The target was a nucleotidyltransferase family protein from Acidimicrobiales: MTDEAPALDAEAIIAVLNAHGVDYVVIGAFAAHASGAPIPPTLDIDFTPSSSPENLRRIADALRELGARLRVASIPEGVPFDPAPQLIVQMAMLNLTCRYGDFDLAFHPSGTGGFEDLTVHATAVLIGDTRARVASLADVIRSKRAAARPKDLRVLPTLEQYARSRGIELGDTTE

The starting design was a 66-residue minibinder: KTYLDAETPEEAFELLVEEVEEKKEELDPDDFEKALNEAENGVKALAQKMPGLDLERMLRVIRRYR

Predicted starting complex, target first:
């Protein structure tokens, strides 16, 4: 019998990041779902933050407030760590858990130039009562095409069909 | 015993390699990818606590399976 994943309170995670002034873009399946794509709700939320020194300090403070721990398969409660800016930049990808659920910080999502690239087409979206910057569906698709993991390949047809039905240009024949 | 319980950097490396090979045999591709991501976090947490751990070497082992 497998363990049930924790419930996600994305609004609460976003609210803490916003309260600390963290610069980020919501990415991945959560971003696609927030754009209206007909995919199942996700059990985690992914962010691409800015790697500026100021933002790394803000991330550290936010992670401390969240009580964030590193997500490790054999340890359900997660592993405590010191989220010092130097470590965060070295990790490039943090898989985290906290009382609000699972979330990831990915500084270099496949097929993207990171925060500076993703912020160009990101939009403000209400998640509950909290605003978040969310990657465009086109950028989510671009990143999933580049990652090409089995789970990405399974969802891409649905995302691409939805994007085309909404008139979203994917850098091919859709005009 | 997991690599997180290791007493020396050498033991941690050996246990990590063993665990990754076992997970590759046990898990389907999506679950294995998830286990690899979580192993990266585990070695990073261990590196904060264990002087002399060669974090780059351990990350290279994990990333070889991607």
């Amino acid at each position: 019998m497998t363990d049930e994943a924790p419930a996600l309170d994305a609004e609460a995670i976003i609210a803490v990041l916003n309260a600390h002034g963290v610069d980020y873009v919501v990415i991945g399946a959560f971003a696609a779902h927030a754009s209206g794509a007909p995919i199942p709700p996700t059990l985690d939320i992914d962010f691409t933050p800015s790697s500026s020194p100021e933002n790394l300090r803000r991330i550290a403070d936010a992670l401390r407030e969240l009580g964030a721990r590193l997500r490790v398969a054999s340890i359900p409660e997660g592993v405590p760590f010191d989220p010092a800016p130097q470590l965060i930049v070295q990790m490039a990808m943090l898989n985290l858990t906290c009382r609000y659920g699972d979330f990831d910080l990915a500084f270099h999502p496949s097929g993207t130039g990171g925060f500076e690239d993703l912020t160009v087409h990101a939009t403000a979206v209400l998640i509950g009562d909290t605003r978040a910057r969310v990657a465009s569906l086109a950028d989510v698709i671009r990143s999933k095409r580049a990652a090409a993991r089995p789970k990405d390949l399974r969802v891409l047809p649905t995302l691409e069909q939805y994007a085309r039905s909404r008139g979203i240009e994917l850098g091919d024949t859709t005009e | 015993k997991t690599y997180l319980d290791a007493e020396t950097p050498e033991e941690a490396f050996e246990l990590l390699v063993e665990e990754v090979e076992e997970k590759k045999e046990e898990l389907d591709p999506d679950d294995f990818e998830k286990a690899l991501n979580e192993a990266e976090n585990g070695v990073k947490a261990l590196a904060q606590k264990m002087p002399g751990l060669d974090l780059e070497r351990m990350l290279r082992v994990i990333r070889r399976y991607r």

The site ran along the target's loop residues L70 to I75 and V79 to D82, the helical L87 and M91, and the strand from M93 to N95, with R149 and R154 at its edge. It offered hydrophobic side chains, backbone hydrogen-bonding groups and some positive charge, which the binder met mainly with its second helix. All structures and binding outcomes here were computed, not measured.

## Design 1: K44D

K44D reduced predicted binding. The binder's K44, in helix 2, had rested against the target's M91 and hydrogen-bonded to the backbone of M93. With aspartate, no reliable pose emerged. A short, acidic side chain probably could replace neither lysine's hydrocarbon stem nor its hydrogen-bond donor.

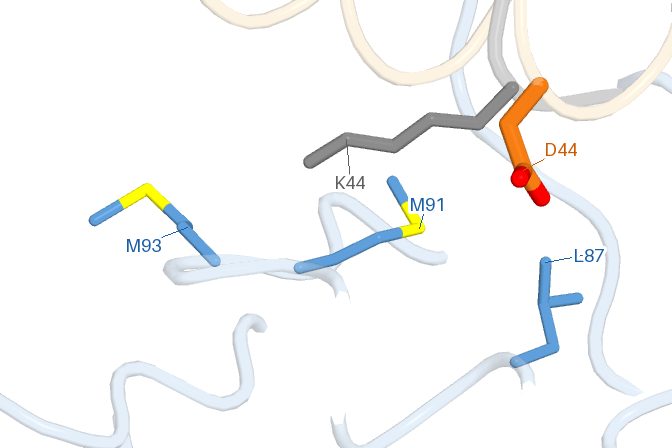
K44D near the target's L87, M91 and M93, with the old side chain gray, the new one orange and target residues blue. Each close-up shows one of several predicted models, with close polar atoms joined by dashes; only those that persist from model to model count as bonds in the text.

## Design 2: D30K

D30K was predicted to weaken binding. The binder's D30, also in helix 2, had formed a salt bridge with the target's R154. The variant could not be placed confidently, plausibly because lysine brought positive charge to an already positive patch.

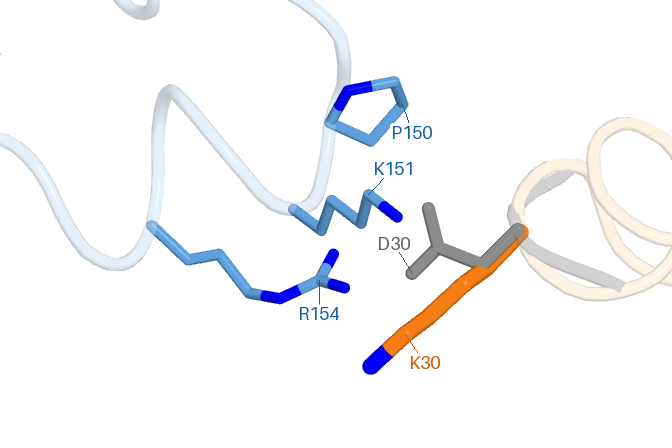
D30K, laid onto the earlier design's pose, with the target's P150, K151 and R154.

## Design 3: E38S

E38S gave a predicted loss. From helix 2, E38 had lain along the target's R71, V72 and A73, pairing with the arginine's charge and hydrogen-bonding to the A73 backbone. Serine left the pose uncertain and was probably too short to reach this loop.

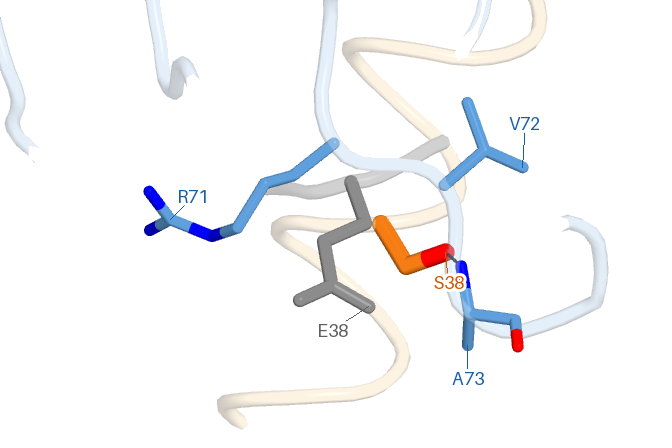
E38S beside the target's R71, V72 and A73.

## Design 4: L4F

With L4F, predicted binding improved. In the binder's N-terminal loop, leucine had contacted the target's I75. Phenylalanine settled on V79 instead, while the binder's D30 gained contact with the target's P150. The broad ring may have suited this hydrophobic loop better. This became the working design.

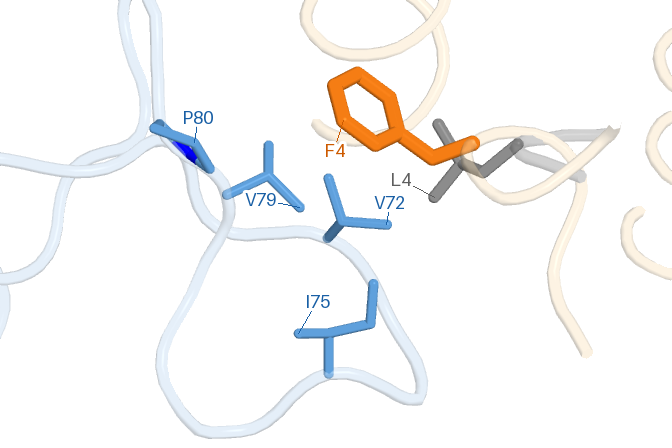
L4F with the target's V72, I75, V79 and P80.

## Design 5: A45S

A45S brought a predicted loss against the new working design. Both alanine and serine only grazed the target's L70, F81 and M91, so a hydroxyl may have been unwelcome in these nonpolar surroundings. Elsewhere, the binder's E33 left the target's R149, and its N41 shifted a hydrogen bond from the backbone of N95 to the side chain.

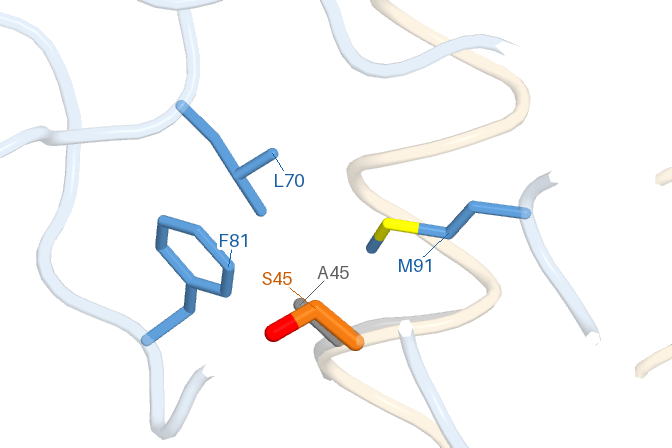
A45S facing the target's L70, F81 and M91.

## Design 6: N41L

N41L was predicted to weaken binding sharply. Midway along helix 2, N41 had nestled against the target's L70 and M91 and hydrogen-bonded to the backbone of M93 and N95. Leucine is similar in size, but its side chain cannot hydrogen-bond, which may explain why no dependable pose was found.

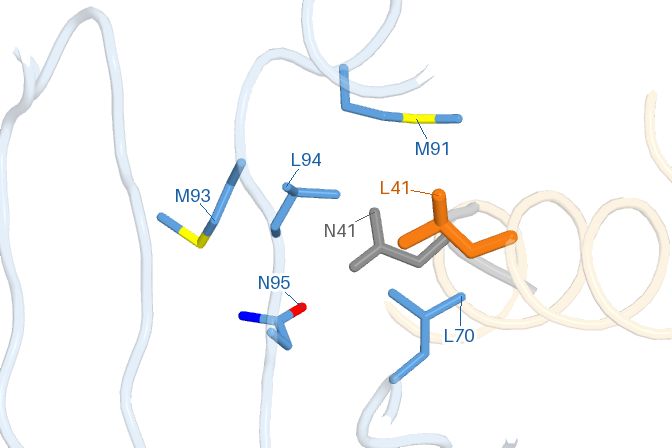
N41L with the target's L70, M91, M93, L94 and N95.

## Design 7: N41W

N41W produced a large predicted loss. The model could not settle on a complex. Tryptophan offered more surface for the target's L70 and M91, but its bulky ring presumably could not reproduce the way asparagine's amide met the strand.

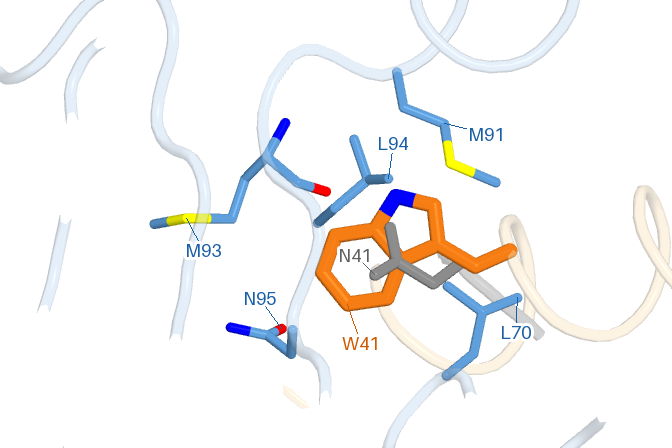
N41W among the target's L70, M91, M93, L94 and N95.

## Design 8: E38Q

E38Q greatly improved predicted binding. In the working design, glutamate had touched the target's R71 and N95, with a salt bridge to R71. Glutamine gave up that bridge, lay against V72 and N95, and hydrogen-bonded to N95 and the A73 backbone. It kept the reach that serine lacked and could both donate and accept hydrogen bonds, which apparently mattered more than charge.

The binder's F4 also gained the target's P80, and K44 gained L87, while D30 lost its contacts with K151 and R154. The working design now carried L4F/E38Q.

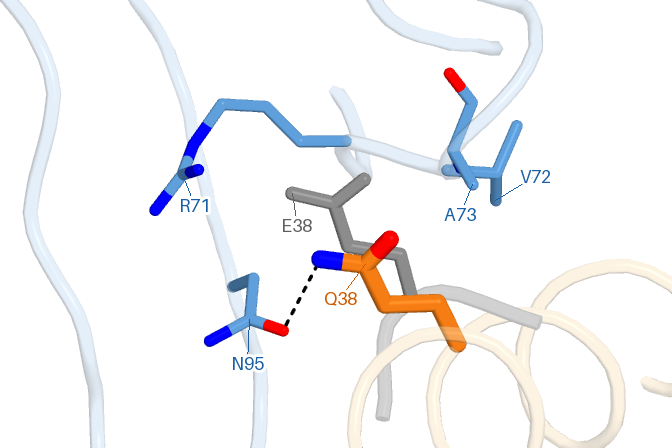
E38Q with the target's R71, V72, A73 and N95.

## Design 9: D30E

D30E left predicted binding essentially unchanged. By now the binder's D30 only brushed the target's R149 and P150. The longer glutamate reached R149 without evident benefit, suggesting that either acid suited this edge. Aspartate stayed.

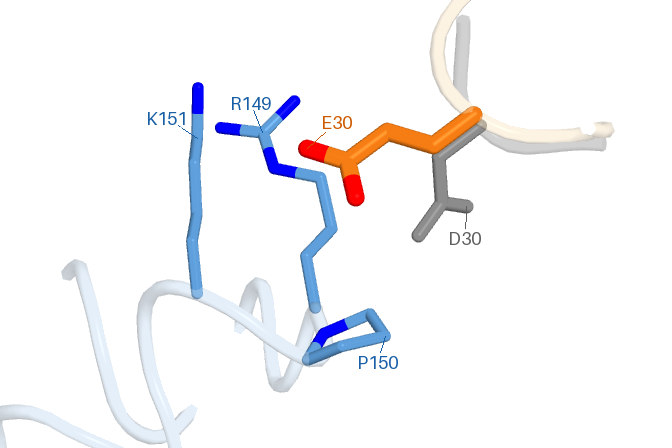
D30E near the target's R149, P150 and K151.

## Design 10: Q48F

Predicted binding fell steeply with Q48F. Farther along helix 2, Q48 had contacted the target's D82 and L87 and hydrogen-bonded to the D82 backbone. Phenylalanine lay against A84, Q86 and L87 but could not make that bond. The binder's F4 also lost P80, K44 lost L87, and Q38 lost its bond to N95, so the glutamine may have helped seat the whole helix.

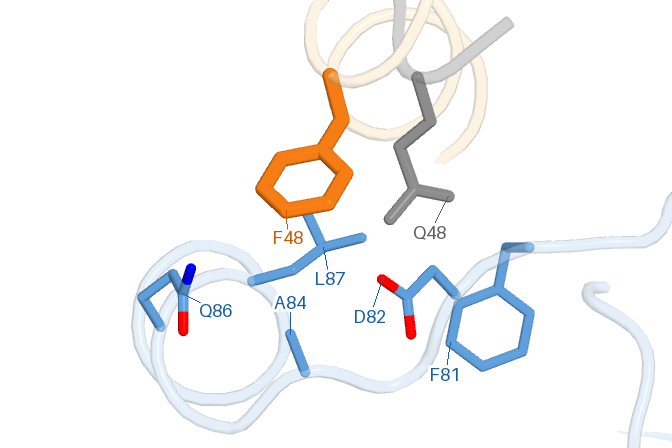
Q48F with the target's F81, D82, A84, Q86 and L87.

## Design 11: G42A

G42A yielded a predicted gain. The binder's G42 had scarcely reached the target's V72, whereas alanine's methyl group packed against it. Alanine probably filled a small gap, and it also favors a helix more than glycine does. The binder's K23 gained contact with A73, and its N37 hydrogen-bonded to the M93 backbone. The substitution joined the working design.

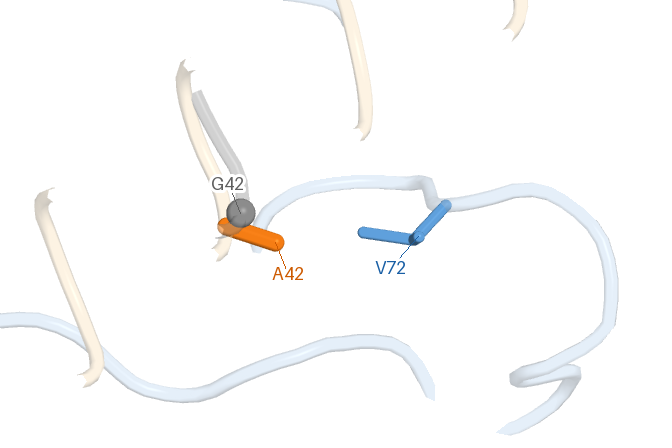
G42A next to the target's V72.

## Design 12: N41G

N41G strongly reduced predicted binding. Asparagine's packing on the target's L70 and M91 dwindled to a graze, and its bond to the M93 backbone vanished. The binder's N37 and Q38 lost their bonds to the strand, K23 left A73, and K34 came near the like-charged K151. Since glycine adds no bulk, crowding alone seemed unlikely to explain the losses at this position.

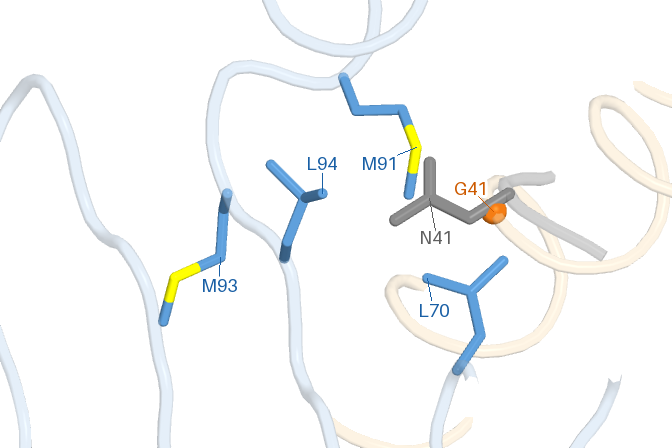
N41G with the target's L70, M91, M93 and L94.

## Design 13: K23S

K23S made no appreciable difference to predicted binding. From helix 1, lysine had touched the target's A73 and hydrogen-bonded to S74. Serine made no lasting contact, so those interactions apparently contributed little. The working design kept lysine.

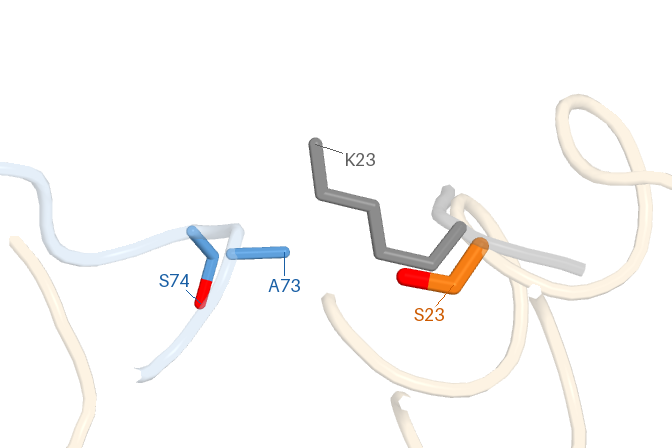
K23S near the target's A73 and S74.

## Design 14: N41M

For N41M, the predicted loss was large. Methionine retained the target's L70 and M91 and added L94 and N95, but lacked asparagine's bond to the M93 backbone. The binder's Q38 gained a bond to the R71 backbone, yet both it and N37 lost their bonds to the strand, and K23 left A73. As with leucine, tryptophan and glycine, the missing amide was the likeliest cause.

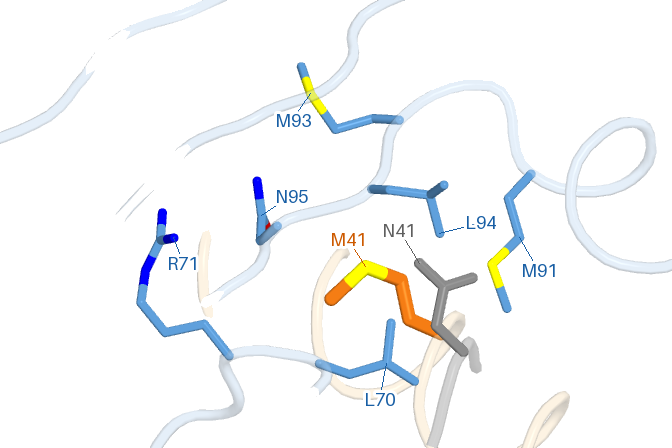
N41M with the target's L70, R71, M91, M93, L94 and N95.

## Design 15: A35L

A35L was predicted to weaken binding considerably. In helix 2, alanine had only skimmed the target's A73, and leucine merely skimmed V72 and A73, which did not explain the result. The binder's N-terminus did rearrange: Y3 took up the target's I75 and V79 from T2 and F4, and F4 moved to E77. K23 also left A73. The added bulk may have disturbed how the binder sat against this loop.

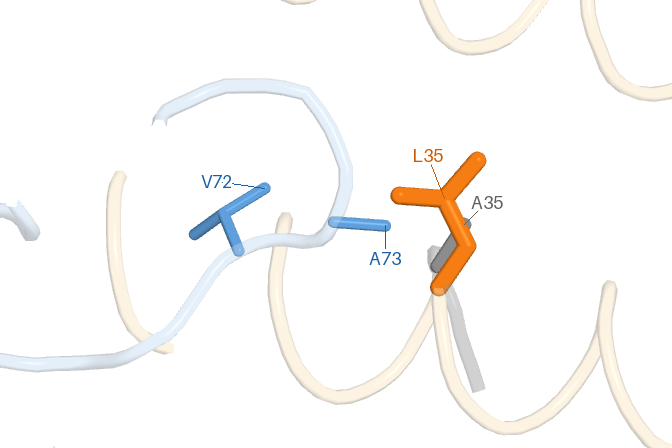
A35L beside the target's V72 and A73.

## The resulting design

The best design overall carried L4F/E38Q/G42A, with a confidently modelled interface and a large predicted gain over the start: KTYFDAETPEEAFELLVEEVEEKKEELDPDDFEKALNQAENAVKALAQKMPGLDLERMLRVIRRYR

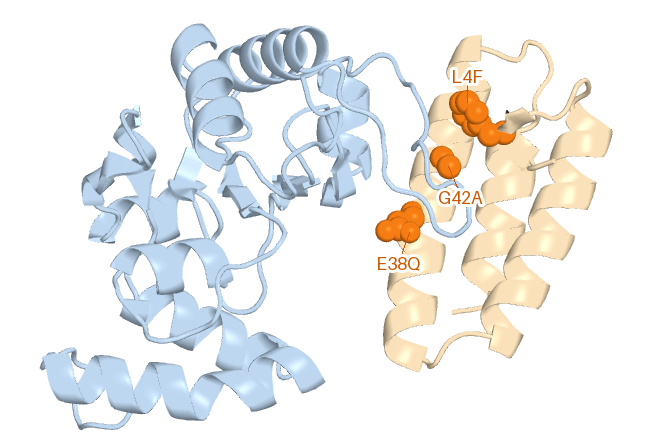
The whole final complex, with the target pale blue, the binder pale orange and side chains that differ from the start as orange spheres.

The predictions favored a helix presenting amides to the target's backbone: Q38 to A73, N41 to M93 and Q48 to D82, with Q38 also bonding to N95. Around these, they favored phenylalanine at binder position 4 on V79 and P80, alanine at 42 against V72, alanine at 45 against F81, and lysine at 44 along L87 and M91. The edges were more forgiving, accepting serine at 23 and either acid at 30.

They disfavored every replacement tried for N41, an aromatic ring at 48, serine at 38 or 45, leucine at 35, and charge reversal at 30 or 44. In these models, extra hydrophobic contact helped where it left the hydrogen bonds to the target's backbone in place, and did not make up for losing them.